Side-chain swaps in a minibinder against a Chloroflexota thioredoxin-like protein

The target, a thioredoxin-like fold domain-containing protein from Chloroflexota (possibly just one domain of it): MKQVLRVYVAEDCPGCVEACDTAFRIEQDYPHVSVQVIDVEKTSEAIPEEVFATPTYILNNRIVSLGNPGPTDIARWMQNPQSA

The starting binder, 86 residues long: SNYEEYKKEIQGIIFEILDKVEENDVEAIKELLRELIEVAKEADDVRFAHLLRGLIRFLYRKFGEKVAELLFQLMNVVEKWEEKNQ

The predicted pose of the binder on its target:
Amino acid sequence: MKQVLRVYVAEDCPGCVEACDTAFRIEQDYPHVSVQVIDVEKTSEAIPEEVFATPTYILNNRIVSLGNPGPTDIARWMQNPQSA
Amino acid sequence: SNYEEYKKEIQGIIFEILDKVEENDVEAIKELLRELIEVAKEADDVRFAHLLRGLIRFLYRKFGEKVAELLFQLMNVVEKWEEKNQ
């Protein structure tokens, strides 16, 4: 199935520049993953209640990271996206 | 500095809290909040303030008075960090 990664960011947000860079790298390394960077202060879409801090990474409706991921986390998400 | 270790521990507790929010298990949330308060005191690192302030607002919105005392205790820990870093 197609996978969707949403990366929630804000302008006054420690680590959100890194989060945008990370989202770009994920797009390059995992072409089957649809990556959306969502600015919680600018989007007109509803923000999930569980997004209480930024950056927050949600893969297919599950939070996979609160803050930026560590070196091996992304690979783990992509090998076991349904695993929690 | 053990920032990465405390980051993983704090995140782990928060993930457990979020699971219990889905279950609407307030007593489990309180126990996990007590654990989180102790880990936060031990970490003593203002870099967790943004995350913990967000969590406090979220849990108060969901559960209000049921968790207010513990959320106040956690906020006090965060505020002491911020005072030290002025």

The site combines a target loop carrying Glu49, Glu50 and Phe52, a strand running from Ile63 to Leu66, and the loop beyond it. The binder faces it with helices 1 and 3. All structures and binding outcomes here are computational estimates, and none has been measured. Each candidate makes one swap in the incumbent, the best design so far, and is compared with it.

Trp81Met, in binder helix 4, leaves predicted affinity about the same. Neither side chain keeps a steady contact with the target, so the swap has little to act on, and Trp81 stays.

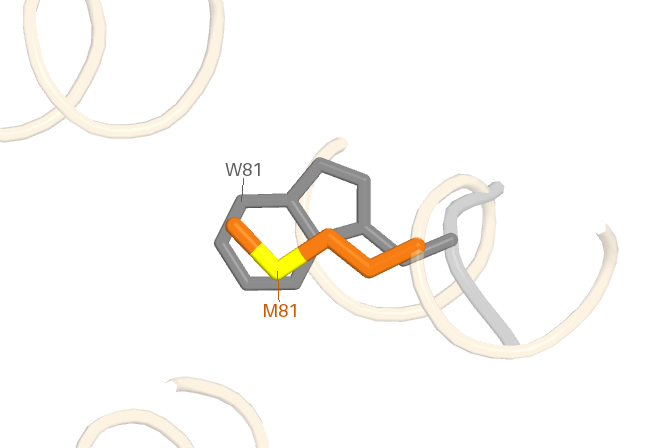
Trp81Met, with no target residue close enough to draw; close-ups show the old side chain in gray, the new in orange and target residues in blue. Only one of the repeated predictions is pictured each time, with dashes for its possible hydrogen bonds; a bond that most other predictions lack is treated as absent in the text.

Phe58Tyr, in helix 3, performs on a par with the incumbent in silico. Both rings lie against the target's Glu49, Glu50 and Phe52. The added hydroxyl finds no hydrogen-bond partner on the target, and the swap is not kept.

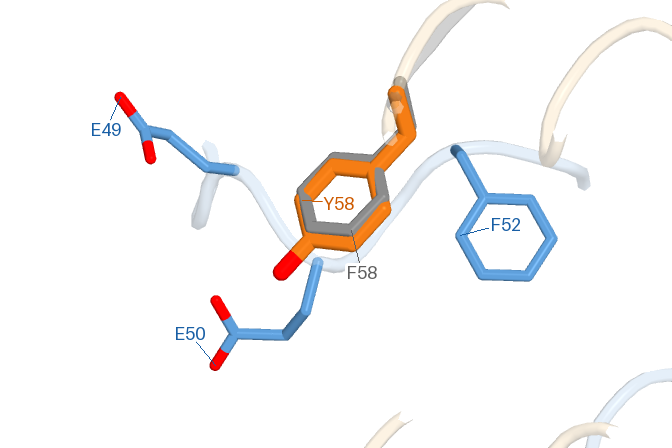
Phe58Tyr beside target Glu49, Glu50 and Phe52.

With Leu18Phe in helix 1, predicted affinity decreases. The leucine rests on the target's Phe52, whereas the candidate cannot be placed reliably on the target. A rigid, larger ring may not fit the space that leucine fills.

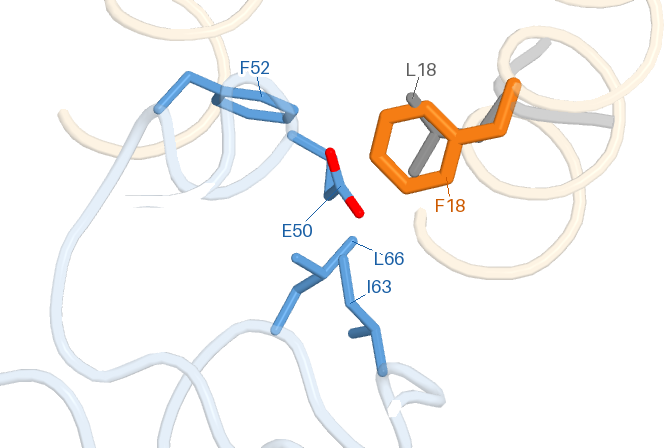
Leu18Phe with target Glu50, Phe52, Ile63 and Leu66.

Leu55Tyr, in helix 3, makes the design far less likely to bind, by the model. Leu55 also touches the target's Phe52, and with tyrosine the binding arrangement becomes uncertain. A bulky ring with a polar tip probably suits this close, oily contact poorly.

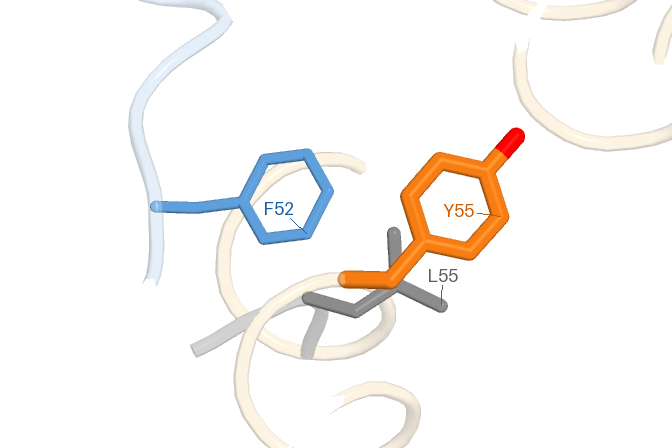
Leu55Tyr next to target Phe52.

Gly54Asn, one residue earlier, underperforms in silico. The glycine only grazes the target's Phe52, and the asparagine version yields no dependable complex. Having no side chain may be useful here, leaving room for the target loop to approach the helix.

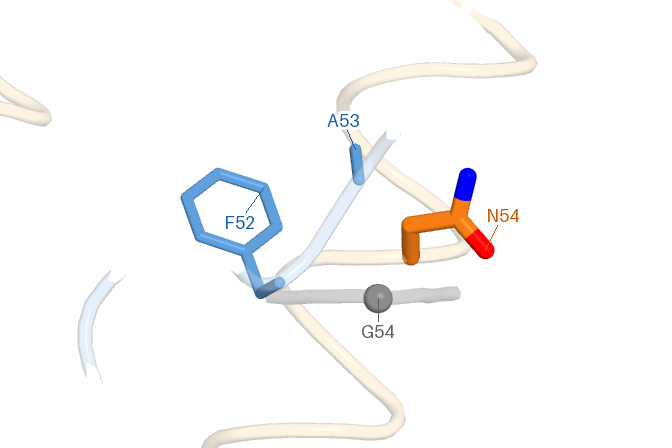
Gly54Asn with target Phe52 and Ala53.

His50Leu, also in helix 3, brings no real change in predicted affinity. The histidine has no consistent partner in this model, while leucine reaches the target's Pro14. That extra nonpolar contact gives no evident advantage, so His50 remains.

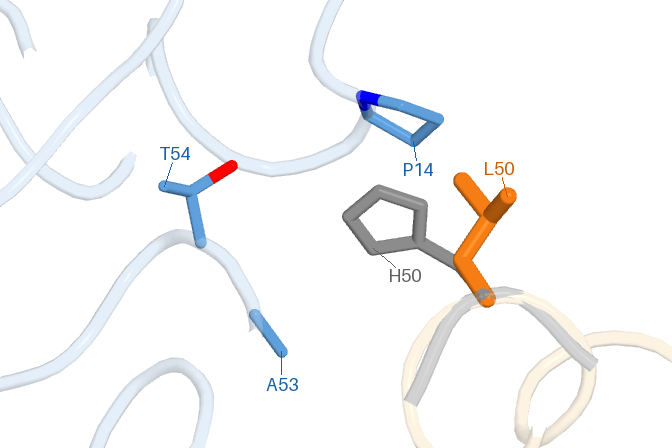
His50Leu near target Pro14, Ala53 and Thr54.

Predicted affinity decreases sharply with Phe58Ile. The ring's contacts with the target's Glu49, Glu50 and Phe52 give way to a complex the model cannot settle. Since tyrosine is tolerated, the position seems to need a broad, flat face, which isoleucine lacks despite being hydrophobic.

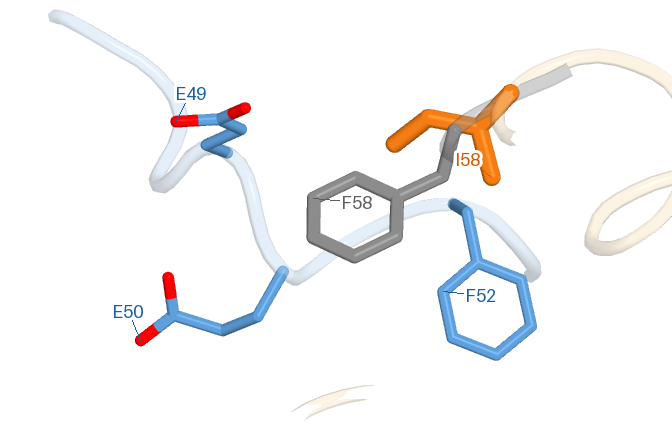
Phe58Ile alongside target Glu49, Glu50 and Phe52.

The Leu18Val candidate is less likely to bind, by the model, and has no well-defined position on the target. Valine may be too short to reach the target's Phe52 as leucine does. With both a larger and a smaller residue faring worse, position 18 appears to need a close match in size.

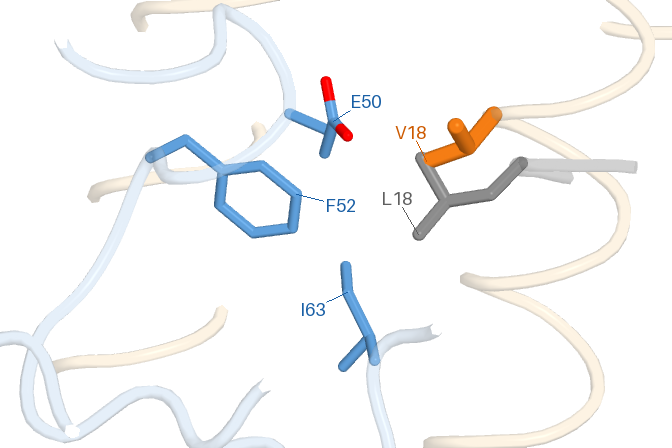
Leu18Val with target Glu50, Phe52 and Ile63.

Ile14Val, in helix 1, underperforms the incumbent in silico. Isoleucine bridges the target's Phe52 and Leu66, linking the loop to the strand. Valine is just one carbon smaller, yet its docking is uncertain, which suggests that even a small gap here is costly.

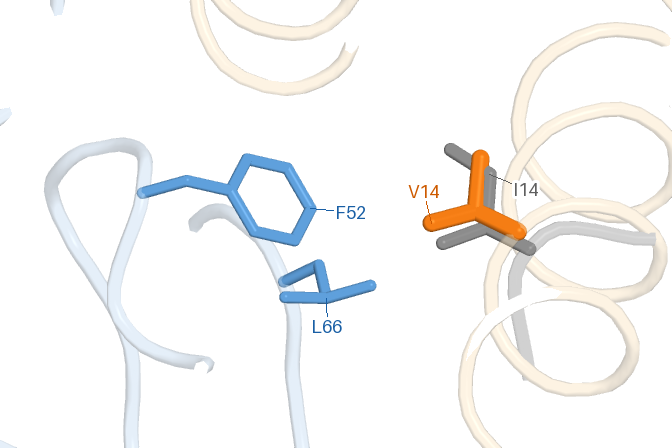
Ile14Val with target Phe52 and Leu66.

Leu55Pro brings a large decrease in predicted affinity, and no trustworthy binding arrangement emerges. Proline gives up the leucine side chain that meets the target's Phe52. It also lacks the backbone NH that a helix uses for hydrogen bonding, so it may distort helix 3.

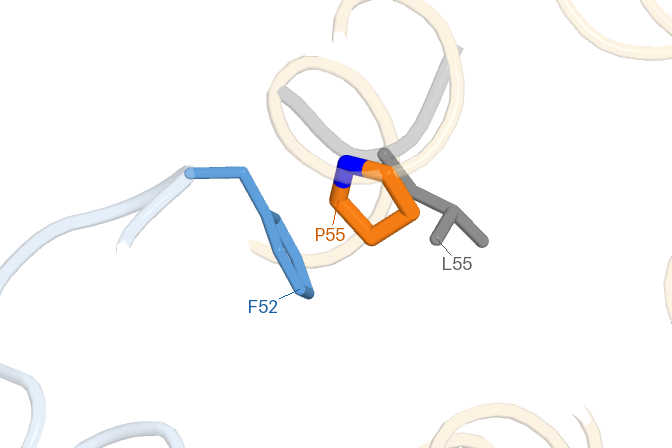
Leu55Pro, laid onto the earlier design's pose, beside target Phe52.

Phe15Tyr, in helix 1, makes binding less likely, by the model. Phenylalanine lies on the target strand's Ile63 and Leu66, while the tyrosine candidate has no reliable placement. The added hydroxyl may crowd the strand or be shielded from water without gaining a partner.

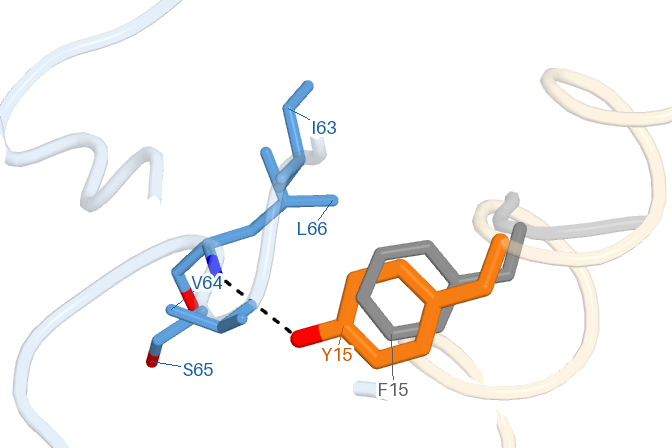
Phe15Tyr against the target strand from Ile63 to Leu66.

For Leu55Val, predicted affinity decreases, though less than with tyrosine or proline. The leucine's contact with the target's Phe52 is again replaced by an uncertain complex. Valine keeps the nonpolar character but is shorter and less suited to helices, so leucine's shape probably matters as well as its chemistry.

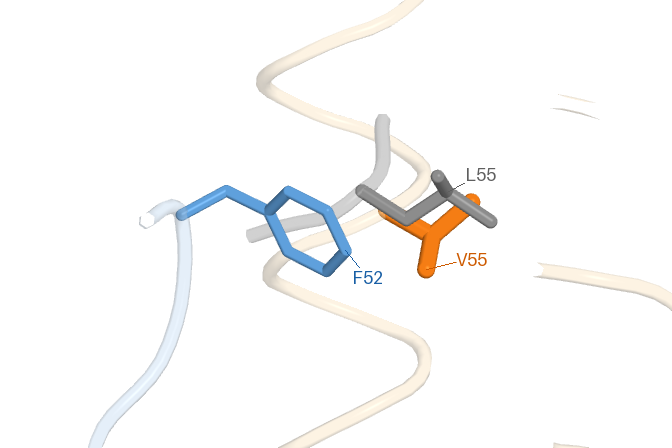
Leu55Val and target Phe52.

Phe58Trp outperforms the incumbent in silico and takes its place. Tryptophan still presses on the target's Glu49 and Phe52, though Glu50 drops out of its contacts in this model, and it adds hydrogen bonds to Glu49, including its backbone. The binder's Leu51, already touching Phe52, now also meets the target's Leu66. The indole plausibly suits this partly acidic, partly oily loop because it combines a flat face with an NH donor.

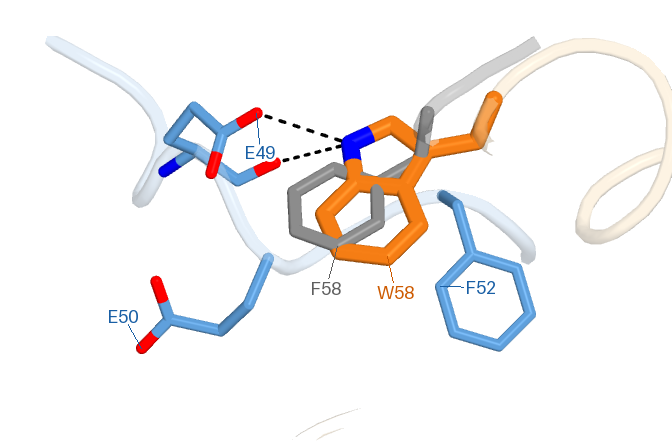
Phe58Trp with target Glu49, Glu50 and Phe52.

Phe15Trp, made on this new incumbent, is much less likely to bind, by the model. In place of phenylalanine's fit on the target's Ile63 and Leu66, there is no convincing complex. Tyrosine and the still larger tryptophan both fare worse, suggesting little spare room against the strand.

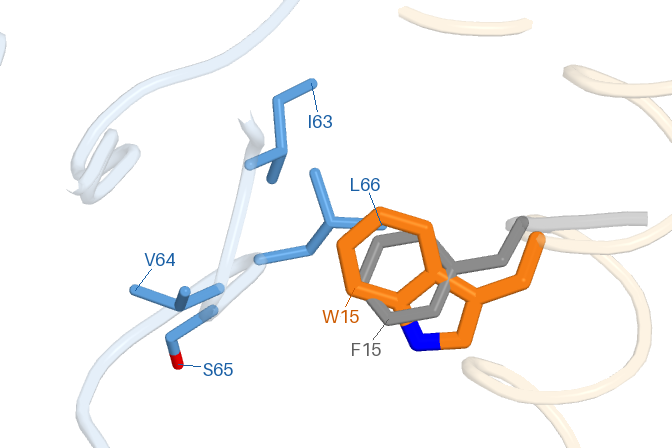
Phe15Trp beside target Ile63, Val64, Ser65 and Leu66.

Trp58Val underperforms by a wide margin in silico, and the model cannot dock it with confidence. Valine offers neither a donor for the target's Glu49 nor a ring to lay against Phe52. The result echoes isoleucine and supports an aromatic preference, so Trp58 stays.

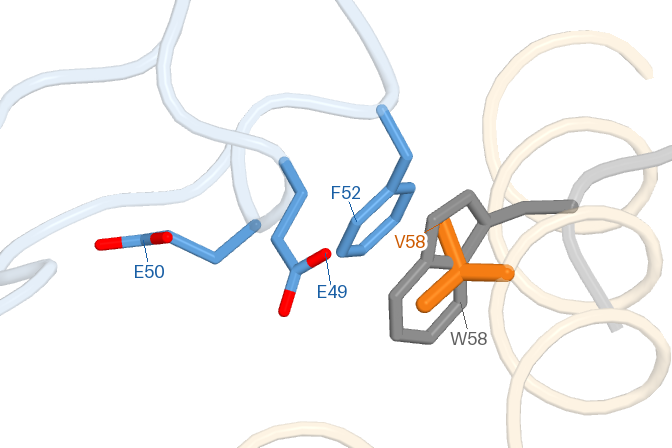
Trp58Val near target Glu49, Glu50 and Phe52.

With Lys8Tyr in helix 1, predicted affinity increases, and the candidate becomes the incumbent. The lysine sits near the target's Arg76, putting two positive charges together. Tyrosine instead rests against the target's Asp73 and hydrogen-bonds to it, although the binder's Lys7 loses its hydrogen bond to the backbone of target Asn68. Relief of repulsion and the new contact may both help, and this swap cannot separate them.

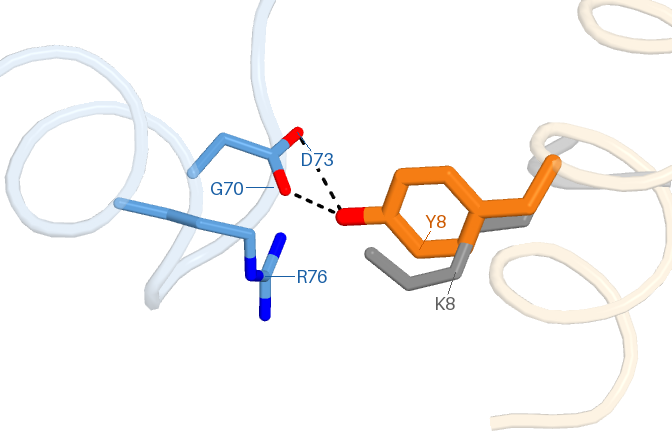
Lys8Tyr with target Gly70, Asp73 and Arg76.

Glu4Arg, near the start of helix 1, is more likely to bind, by the model, and is carried forward. Glutamate only brushes the target's Gly70 and Pro71, whereas arginine lies against Gly70. Its long side chain may cover this loop better. No salt bridge appears, so the contacts do not establish a role for the reversed charge.

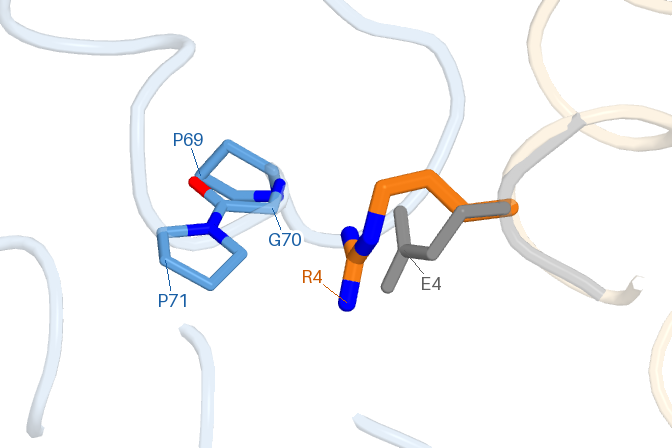
Glu4Arg by target Pro69, Gly70 and Pro71.

Glu31Arg, in helix 2, leaves the design about as likely to bind, by the model. Neither residue makes lasting contact with the target, which probably explains why this charge reversal has so little effect. The incumbent keeps Glu31.

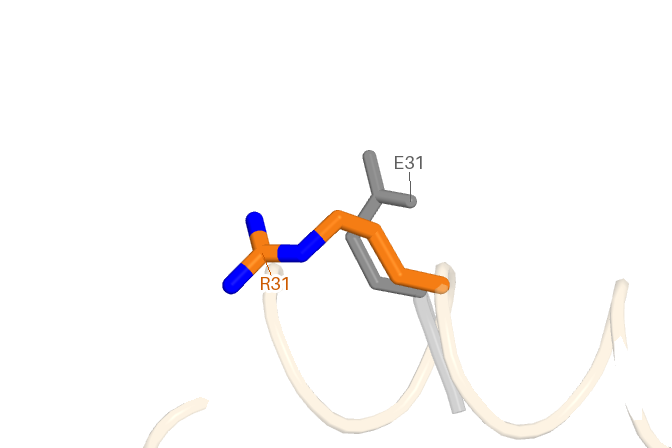
Glu31Arg, with no target residue near enough to be drawn.

The best design overall combines Phe58Trp, Lys8Tyr and Glu4Arg. It far outperforms the start in silico, and its interface is predicted with confidence. Its sequence: SNYREYKYEIQGIIFEILDKVEENDVEAIKELLRELIEVAKEADDVRFAHLLRGLIRWLYRKFGEKVAELLFQLMNVVEKWEEKNQ

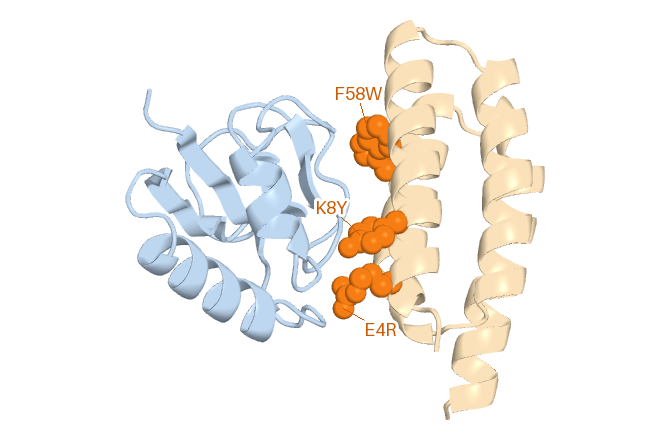
The whole final complex, with the target in pale blue, the binder in pale orange and the side chains that differ from the start as orange spheres.

Against this target, the predictions favor a closely fitted nonpolar core around its Phe52, Ile63 and Leu66. The binder supplies this with Ile14, Phe15, Leu18, Leu51 and Leu55, and every replacement tried at 14, 15, 18 and 55 lowers predicted affinity. Glycine is preferred to asparagine at 54. Position 58 calls for an aromatic ring, best of those tried a tryptophan that can hydrogen-bond to the target's Glu49.

Around the rim, the predictions favor tyrosine at 8, facing the target's Asp73, and arginine at 4, over its Gly70. The final model also has binder Gln11 hydrogen-bonded to the Leu66 backbone, Lys7 to Ser65 and His50 to the Thr54 backbone, with Lys62 forming a salt bridge to Glu49, though no swap establishes the worth of these bonds. The models argue against enlarging or trimming the core side chains, proline at 55, a branched aliphatic residue at 58 and, more tentatively, a positive charge beside the target's Arg76.